Researcher: The binder, an antibody Fv, covers a largely helical surface with acidic and hydrophobic patches on an Smr domain-containing protein from Chloroflexota. Numbering is sequential along each chain, rather than by an antibody scheme.

Target: MLIESELDLHRLTVDEAIEELELYLYEAFKRRLSLVRINHGKGTGALRQAVHRELRRNSMVKSFRPGGYGEGGVGVTIVEISDK

Starting design: VH: DVQLQESGPSLVKPSQTLSLTCSVTGDSVTRFWWSWIRKFPGNRLEYMGYVRSDGSAYYNPSLKSRISITRDTSKNQYYLDLNSVTTEDTATYYCANYLGRYWGQGTLVTVSA VL: DIVLTQSPATLSVTPGNSVSLSCRASQSVDFFLHWYQQKSHESPRLLIKYASTLESGIPSRFSGSGSGTDFTLSINSVETEDFGMYFCQQNYEDPPTFGGGTKLEIK

The predicted pose of the binder on its target:
């Protein structure tokens, strides 16, 4: 196993988190993962908003949604990775 | 925020090992992937290799038997070692993160007797 | 290794005019094609990532297009600070490789 299906970004600065997120999505796409979890935490919402901005513009992302019951709630974003 | 700086000798003799250091400030060397890239006279760029956040490394097959990329987390540095150099290894050497957002200033290394 | 062929090797332009730079890959790199600028005495600067995504802080006169094997960097209304070398780079498969570069110079 070369990559985890969850990435933990909580307690990172926004710039640190976005760089790490880009690398993670790149590798998840190359490894053909279909669904991954991004833990950004609740905090002030600044990190969540930055993560969502990156996910909207990232070509390796098909779709994303907030975590639901049993998925970590609003501190987690569920990401569907693109096929192509 | 993140800054990279290469350091090491500017002159190396043929058959010796070229050893360079990249000092990282503004973030941990364990957080991202980190690369060594060189630019030859004539503006040709070569991707030499990189080290991942988990410490595993990839080396360009053209250099595989001669190259090593390592890091020291306590010093927040990563390193290039290139063995058995020849004059054809004369180049400007850059450290950079894998995604290419942060670059050092580059250091010219001349291989000459 | 994936070979990236950039054309033209040198492009002379009068400031204010627009230009396009070509990068062709020896096999598909999907959208994993990036563009860098390198001015004299400076390190490379990332302009465009993933074929068409503008890097933060880069002027909007730069744009990228293409996918697969044919890619274009466009500079709308070239400014004097834009002169220098431009390189494409792929990280679709290891080793990552660079194109041979296009020199943009004043006409």
């Amino acid at each position: 196993m070369l990559i985890e299906s969850e990435l933990d970004l909580h307690r990172l600065t926004v710039d640190e988190a976005i760089e790490e997120l880009e690398l993670y999505l790149y590798e998840a796409f190359k490894r053909r993962l279909s669904l991954v979890r991004i833990n950004h935490g609740k905090g002030t919402g600044a990190l969540r908003q930055a993560v969502h901005r990156e996910l909207r513009r990232n070509s390796m992302v098909k779709s994303f949604r907030p975590g639901g019951y049993g998925e970590g709630g609003v501190g987690v974003t569920i990401v569907e990775i693109s096929d192509k | 925020d993140v800054q990279l700086q290469e350091s090491g000798p500017s002159l190396v003799k043929p058959s010796q090992t070229l050893s360079l250091t990249c000092s990282v400030t503004g973030d941990s060397v364990t957080r991202f992937w980190w690369s060594w890239i060189r630019k030859f006279p004539g503006n040709r760029l070569e991707y030499m290799g990189y080290v991942r956040s988990d410490g595993s490394a990839y080396y360009n097959p053209s250099l595989k038997s001669r190259i090593s990329i390592t890091r020291d987390t306590s010093k927040n540095q990563y390193y290039l070692d290139l063995n058995s150099v020849t004059t054809e290894d004369t180049a400007t050497y850059y450290c950079a993160n894998y995604l290419g957002r942060y670059w050092g200033q580059g250091t010219l290394v001349t291989v000459s007797a | 290794d994936i070979v990236l062929t950039q054309s033209p090797a040198t492009l002379s332009v009068t400031p204010g005019n627009s230009v396009s730079l070509s990068c062709r890959a020896s096999q598909s790199v999907d959208f994993f094609l990036h563009w860098y600028q390198q001015k004299s005495h400076e390190s490379p600067r990332l302009l465009i990532k993933y074929a068409s995504t503008l890097e933060s802080g880069i002027p909007s006169r730069f744009s990228g297009s293409g996918s697969g094997t044919d890619f274009t960097l466009s500079i709308n209304s070239v400014e004097t600070e834009d002169f220098g070398m431009y390189f494409c780079q792929q990280n679709y498969e290891d080793p990552p490789t660079f194109g041979g570069g296009t020199k943009l110079e004043i006409k």

Modeller: Every structure and binding outcome here is a prediction, with no measured affinity behind it. Each mutant is built on the best design so far and compared with it.

Researcher: What does light-chain Phe31 to Gly do?

Modeller: It brings a large predicted loss. This CDR-L1 ring lies against the target's Phe29, Ser59 and Met60, and without it the complex cannot be placed reliably. Glycine probably leaves that hydrophobic patch uncovered. Phe31 stays.

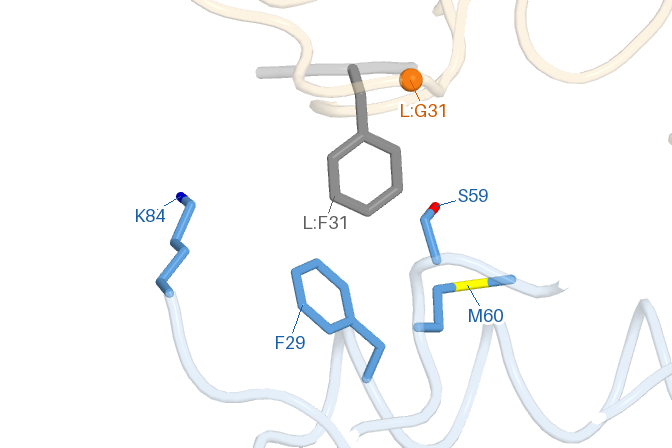
Light-chain Phe31 to Gly near Phe29, Ser59 and Met60, with the old side chain gray, the new orange and target residues blue. In every panel, a dashed line is a polar contact in that particular model; some don't hold up in repeat predictions, and the text doesn't count them.

Researcher: And light-chain Tyr50 to Leu, in CDR-L2?

Modeller: Predicted affinity falls sharply. Tyrosine rests on the target's Met60, while the mutant has no dependable binding mode. Methionine often nestles against aromatic faces, which leucine may imitate poorly. Tyr50 remains.

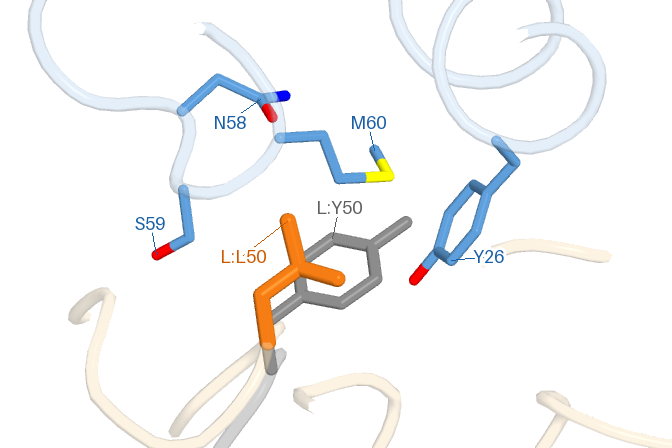
Light-chain Tyr50 to Leu, with target Tyr26, Ser59 and Met60.

Researcher: What about light-chain Leu54 to Ile with light-chain Tyr92 to Arg?

Modeller: Predicted binding is essentially unchanged. Position 54 in CDR-L2 keeps its backbone hydrogen bond to target Arg57, and position 92 in CDR-L3 keeps its own to Lys30. Such bonds plausibly tolerate different side chains, although the new arginine sits near the target's like-charged Arg32. Neither swap is kept.

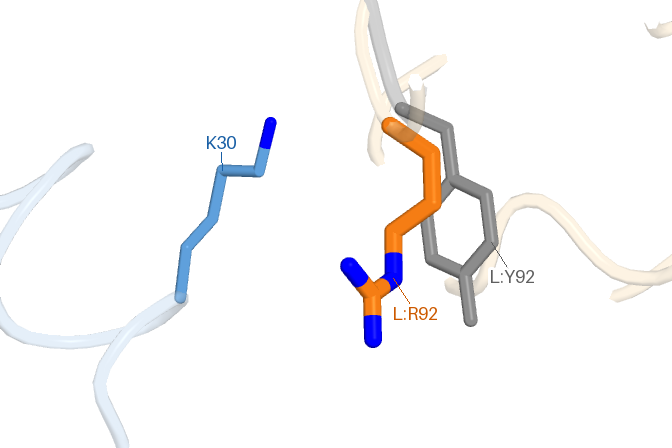
Light-chain Tyr92 to Arg, with target Lys30.

Researcher: Heavy-chain Arg101 to Leu?

Modeller: The predicted effect is strongly negative. This CDR-H3 arginine forms salt bridges with Glu19 and Glu22 on the target helix, and the mutant's position is uncertain. A neutral, greasy side chain presumably suits those carboxylates badly, so arginine stays.

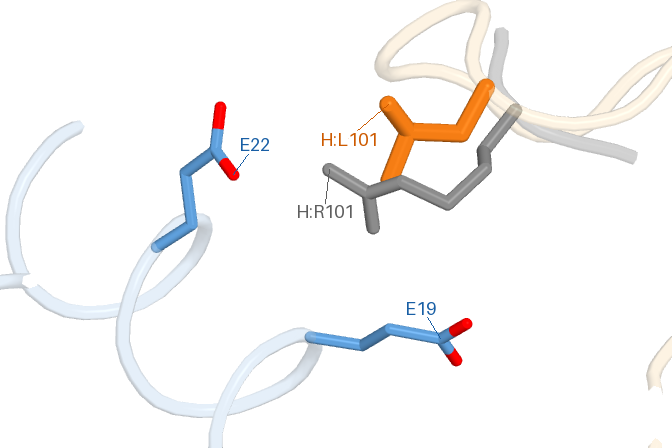
Heavy-chain Arg101 to Leu, with target Glu19 and Glu22.

Researcher: How does heavy-chain Leu99 to Val fare alongside light-chain Asn91 to Arg?

Modeller: Predicted binding is far weaker. Leu99 in CDR-H3 touches target Glu22 and Leu23, while Asn91 in CDR-L3 lies against Tyr26 and makes a backbone hydrogen bond to it. No trustworthy arrangement emerges afterwards. Valine may be too short or arginine too bulky; the pair cannot tell us which, and both are dropped.

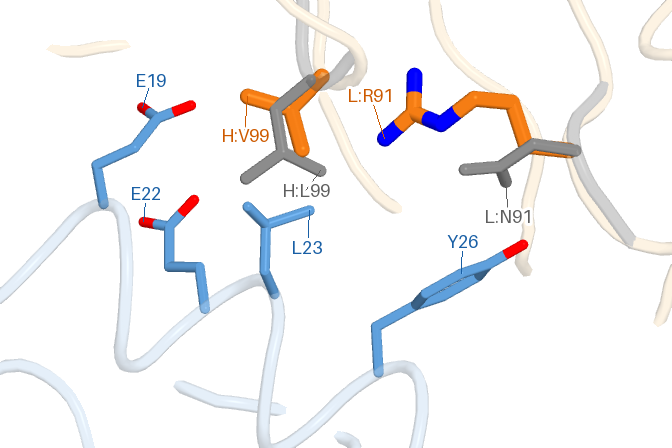
Heavy-chain Leu99 to Val and light-chain Asn91 to Arg, laid onto the earlier pose, with target Glu22, Leu23 and Tyr26.

Researcher: Suppose heavy-chain Phe32 to Trp comes with light-chain Phe31 to Gly.

Modeller: That gives a large predicted loss and is discarded. Heavy-chain Phe32, in CDR-H1, lies over target Glu19 and Glu20, but the mutant cannot be positioned with confidence. The glycine swap does comparable harm alone, so this says little about tryptophan.

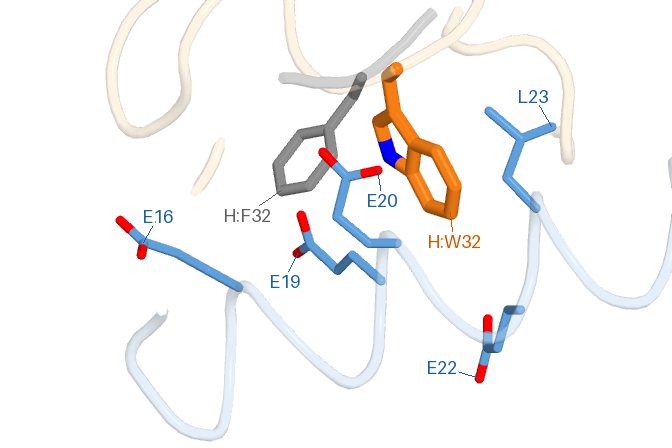
Heavy-chain Phe32 to Trp, with target Glu19, Glu20 and their neighbours.

Researcher: Heavy-chain Tyr98 to Glu?

Modeller: It is predicted to diminish binding greatly. The CDR-H3 tyrosine both leans on target Tyr26 and hydrogen-bonds to it; with glutamate, no reliable complex appears. Losing the ring and adding negative charge near an acidic helix could both contribute. The swap is set aside.

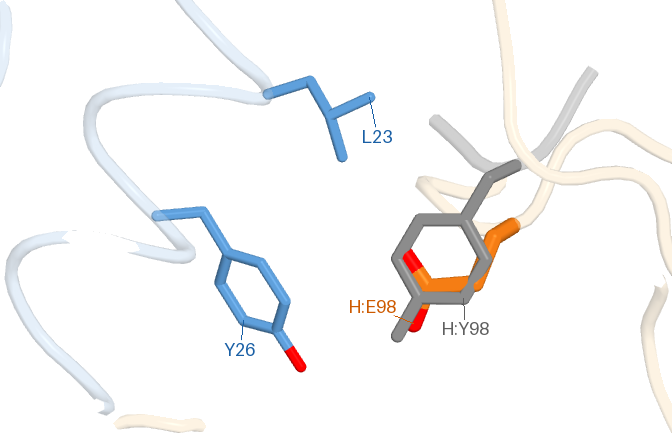
Heavy-chain Tyr98 to Glu, with target Leu23 and Tyr26.

Researcher: And heavy-chain Leu99 to Ala by itself?

Modeller: Predicted affinity drops steeply, and the binding mode becomes unclear. Alanine probably cannot fill the space leucine occupies against target Glu22 and Leu23. The starting design is still the best design so far.

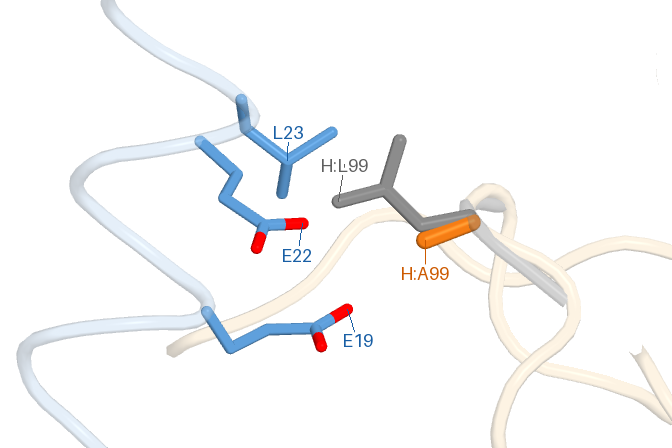
Heavy-chain Leu99 to Ala, laid onto the earlier pose, with target Glu22 and Leu23.

Researcher: What about light-chain Asp30 to Asn, in CDR-L1?

Modeller: That is a predicted gain. Both residues merely graze target Phe29 and Lys84, so the contacts do not explain it. Lys84 ends the chain, and removing a negative charge near its terminal carboxylate might help, but that is conjecture. Asn30 is carried forward.

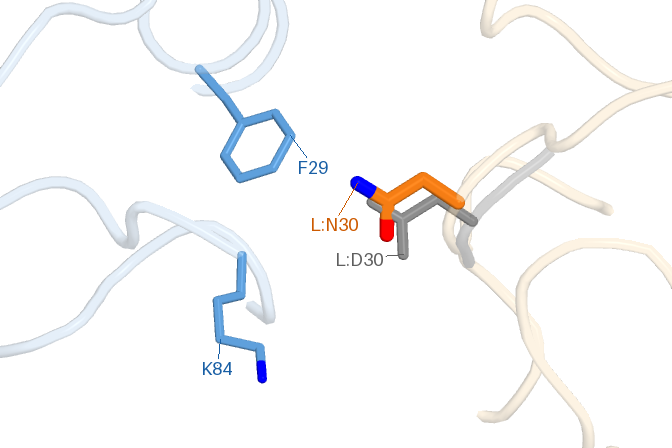
Light-chain Asp30 to Asn, with target Phe29 and Lys84.

Researcher: Heavy-chain Trp33 to Phe, together with light-chain Glu93 to Asp?

Modeller: Predicted binding is much weaker. In CDR-H1, tryptophan spans target Leu23, Tyr26 and Glu27, whereas phenylalanine misses Tyr26. Position 93 in CDR-L3 loses its faint touch on Lys30, and heavy-chain Phe32 leaves Glu16. The smaller ring is a plausible cause, though it is not isolated. Neither swap survives.

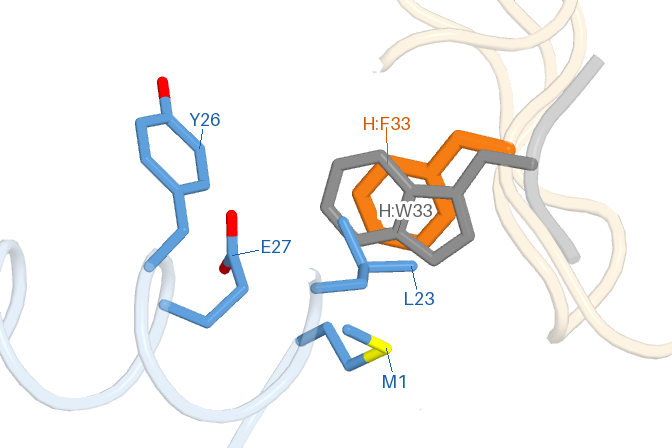
Heavy-chain Trp33 to Phe, with target Leu23, Tyr26 and Glu27.

Researcher: How about heavy-chain Phe32 to Leu plus heavy-chain Tyr98 to Phe?

Modeller: The pair is predicted to boost binding. Position 32 goes from covering target Glu16, Glu19 and Leu23 to Glu19 alone. Phe98 keeps the ring against Tyr26 without the hydrogen bond. Heavy-chain Tyr102 now rests on Glu19 and takes over hydrogen-bonding to it from heavy-chain Asn97, though heavy-chain Asp27 also nears that like charge. The rearrangement may help, but the credit cannot be divided. Both swaps join Asn30 in the best design so far.

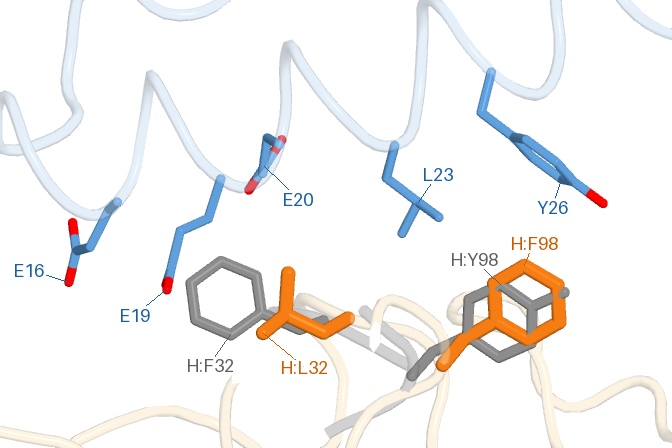
Heavy-chain Phe32 to Leu and Tyr98 to Phe, with target Glu16, Glu19, Leu23 and Tyr26.

Researcher: Then heavy-chain Phe98 to Ile?

Modeller: The predicted effect is heavily negative. Isoleucine only brushes target Leu23 and Tyr26. Heavy-chain Leu99 picks up Tyr26, but heavy-chain Trp33 loses it, and the light chain gives up contacts from Phe32 to Lys30 and Leu54 to Arg57. Taken with the glutamate mutant, this suggests position 98 needs an aromatic ring. Phe98 stays.

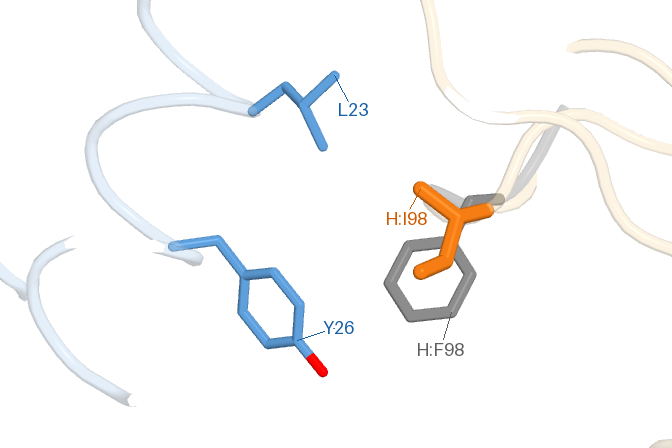
Heavy-chain Phe98 to Ile, with target Leu23 and Tyr26.

Researcher: Light-chain Phe32 to Ser?

Modeller: Predicted affinity falls a long way. This CDR-L1 ring sits among target Tyr26, Phe29, Lys30 and Met60, while serine just skims Ser59 and Met60. New contacts elsewhere, including light-chain Tyr92 on Phe29, do not compensate. Serine is probably too small and polar for this patch, and is not adopted.

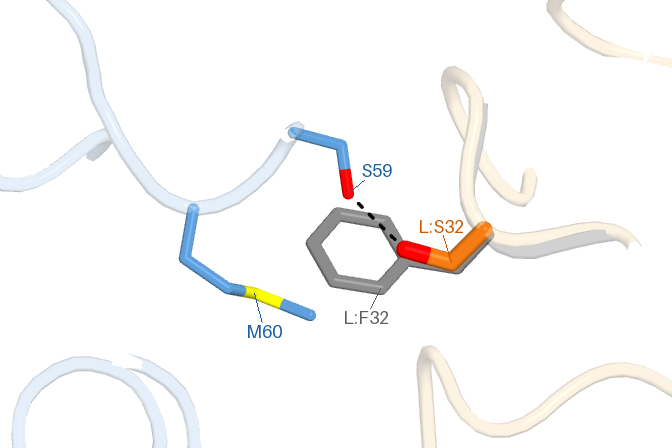
Light-chain Phe32 to Ser, the old binder laid onto the new pose, with target Ser59 and Met60.

Researcher: Heavy-chain Arg101 to Lys?

Modeller: The predicted effect is about neutral. In the current model arginine only grazes target Glu19, and lysine forms a salt bridge with it. Set beside the leucine mutant, this suggests positive charge matters more than which residue supplies it. Arginine is retained.

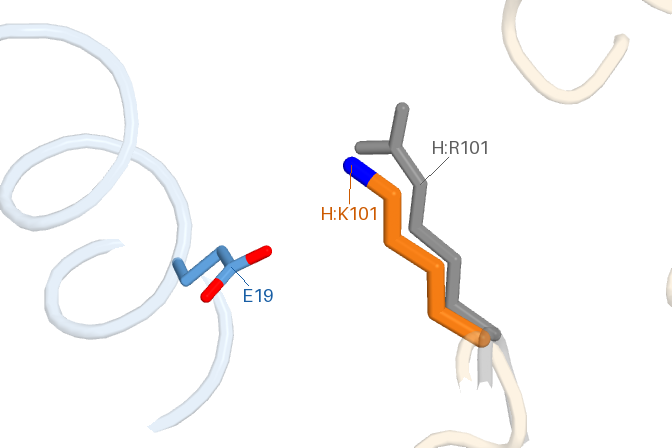
Heavy-chain Arg101 to Lys, with target Glu19.

Researcher: What of heavy-chain Tyr102 to Glu with light-chain Tyr50 to Asn?

Modeller: Predicted binding is weaker. At the end of CDR-H3, glutamate replaces the packing and hydrogen bond to target Glu19 with a nearby like charge. Asn50 scarcely reaches Met60, and light-chain contacts with Lys30 and Arg57 lapse, although heavy-chain Leu32 gains Leu23. Either swap could be responsible, and both tyrosines stay.

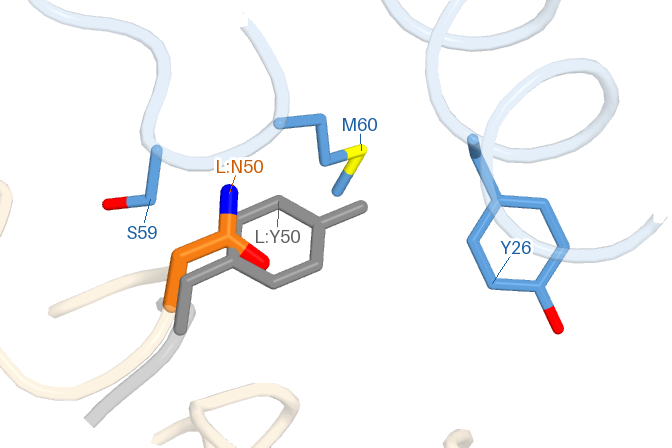
Light-chain Tyr50 to Asn, with target Tyr26, Ser59 and Met60.

Researcher: And light-chain Phe32 to Ile?

Modeller: Predicted affinity rises. Of the ring's partners, target Tyr26, Phe29, Lys30 and Met60, isoleucine keeps only Phe29, while neighbouring light-chain Phe31 gains Lys84. Contacts alone hardly explain it. Given the serine mutant, the site may need hydrophobic bulk yet accommodate a compact side chain better. Ile32 is carried forward.

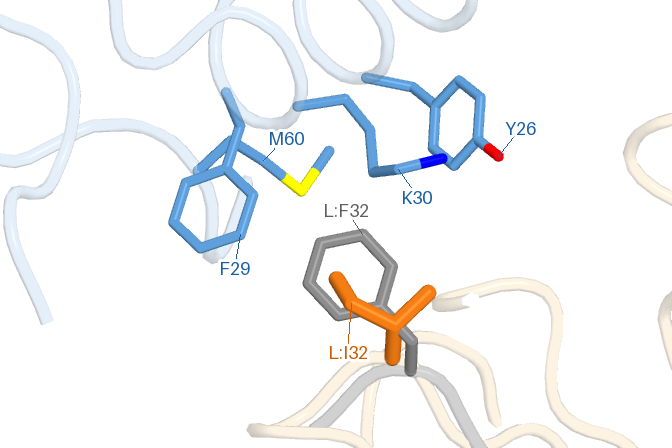
Light-chain Phe32 to Ile, with target Tyr26, Phe29, Lys30 and Met60.

Researcher: What happens with heavy-chain Leu32 to Phe?

Modeller: There is a predicted loss. The ring adds target Glu20 to leucine's contact with Glu19, and heavy-chain Asn97 regains its hydrogen bond to Glu19, but heavy-chain Arg31 stops packing against Glu20. The ring may crowd that arginine. This isolates leucine as the better choice in this background, so it stays.

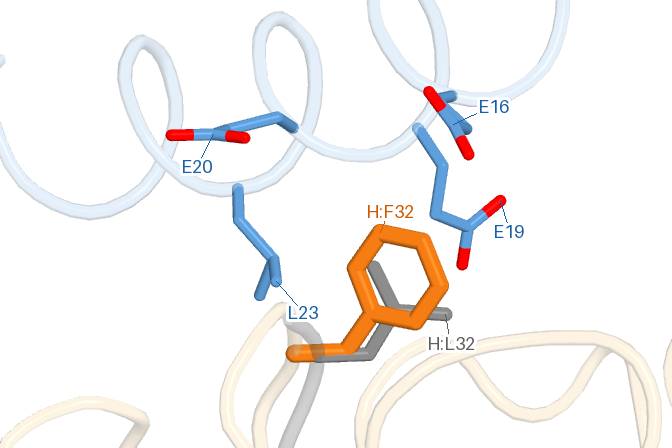
Heavy-chain Leu32 to Phe, with target Glu16, Glu19, Glu20 and Leu23.

Researcher: Which design comes out best overall?

Modeller: The one with heavy-chain Leu32 and Phe98 and light-chain Asn30 and Ile32. Its predicted binding is far stronger than the starting design's, and its interface is modelled confidently.

Final design: VH: DVQLQESGPSLVKPSQTLSLTCSVTGDSVTRLWWSWIRKFPGNRLEYMGYVRSDGSAYYNPSLKSRISITRDTSKNQYYLDLNSVTTEDTATYYCANFLGRYWGQGTLVTVSA VL: DIVLTQSPATLSVTPGNSVSLSCRASQSVNFILHWYQQKSHESPRLLIKYASTLESGIPSRFSGSGSGTDFTLSINSVETEDFGMYFCQQNYEDPPTFGGGTKLEIK

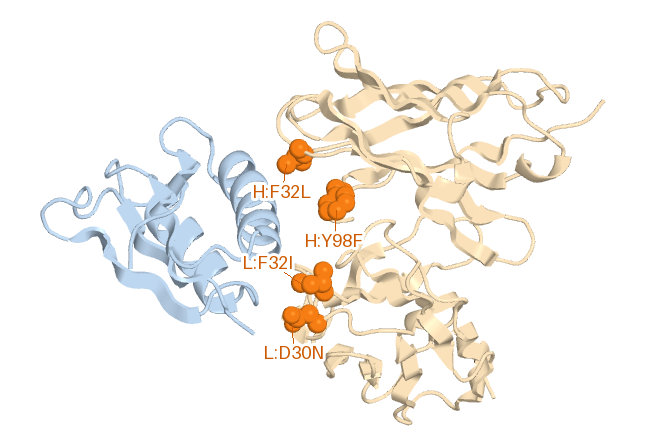
The whole final complex, target pale blue and binder pale orange, with side chains that differ from the start as orange spheres.

Researcher: So what does this target want from a binder?

Modeller: The predictions favor positive charge facing the acidic helix. In the final model, heavy-chain Arg31 pairs with Glu16 and Glu20, heavy-chain Arg101 with Glu19 and Glu22, and light-chain Lys49 with Glu22, while heavy-chain Tyr102 hydrogen-bonds to Glu19.

Around target Leu23 and Tyr26, they favor an aromatic ring at heavy-chain 98, leucine's reach at heavy-chain 99 and, less certainly, tryptophan at heavy-chain 33. The Phe29 and Met60 patch suits light-chain Phe31 and Tyr50, with neutral Asn30 alongside, now hydrogen-bonded to the backbone of Lys84.

At position 32 of both chains, a medium aliphatic side chain is predicted to beat phenylalanine despite touching less of the target. The predictions argue against tiny residues on the hydrophobic patches, losing the positive charge at heavy-chain 101 and, probably, adding carboxylates beside the acidic helix.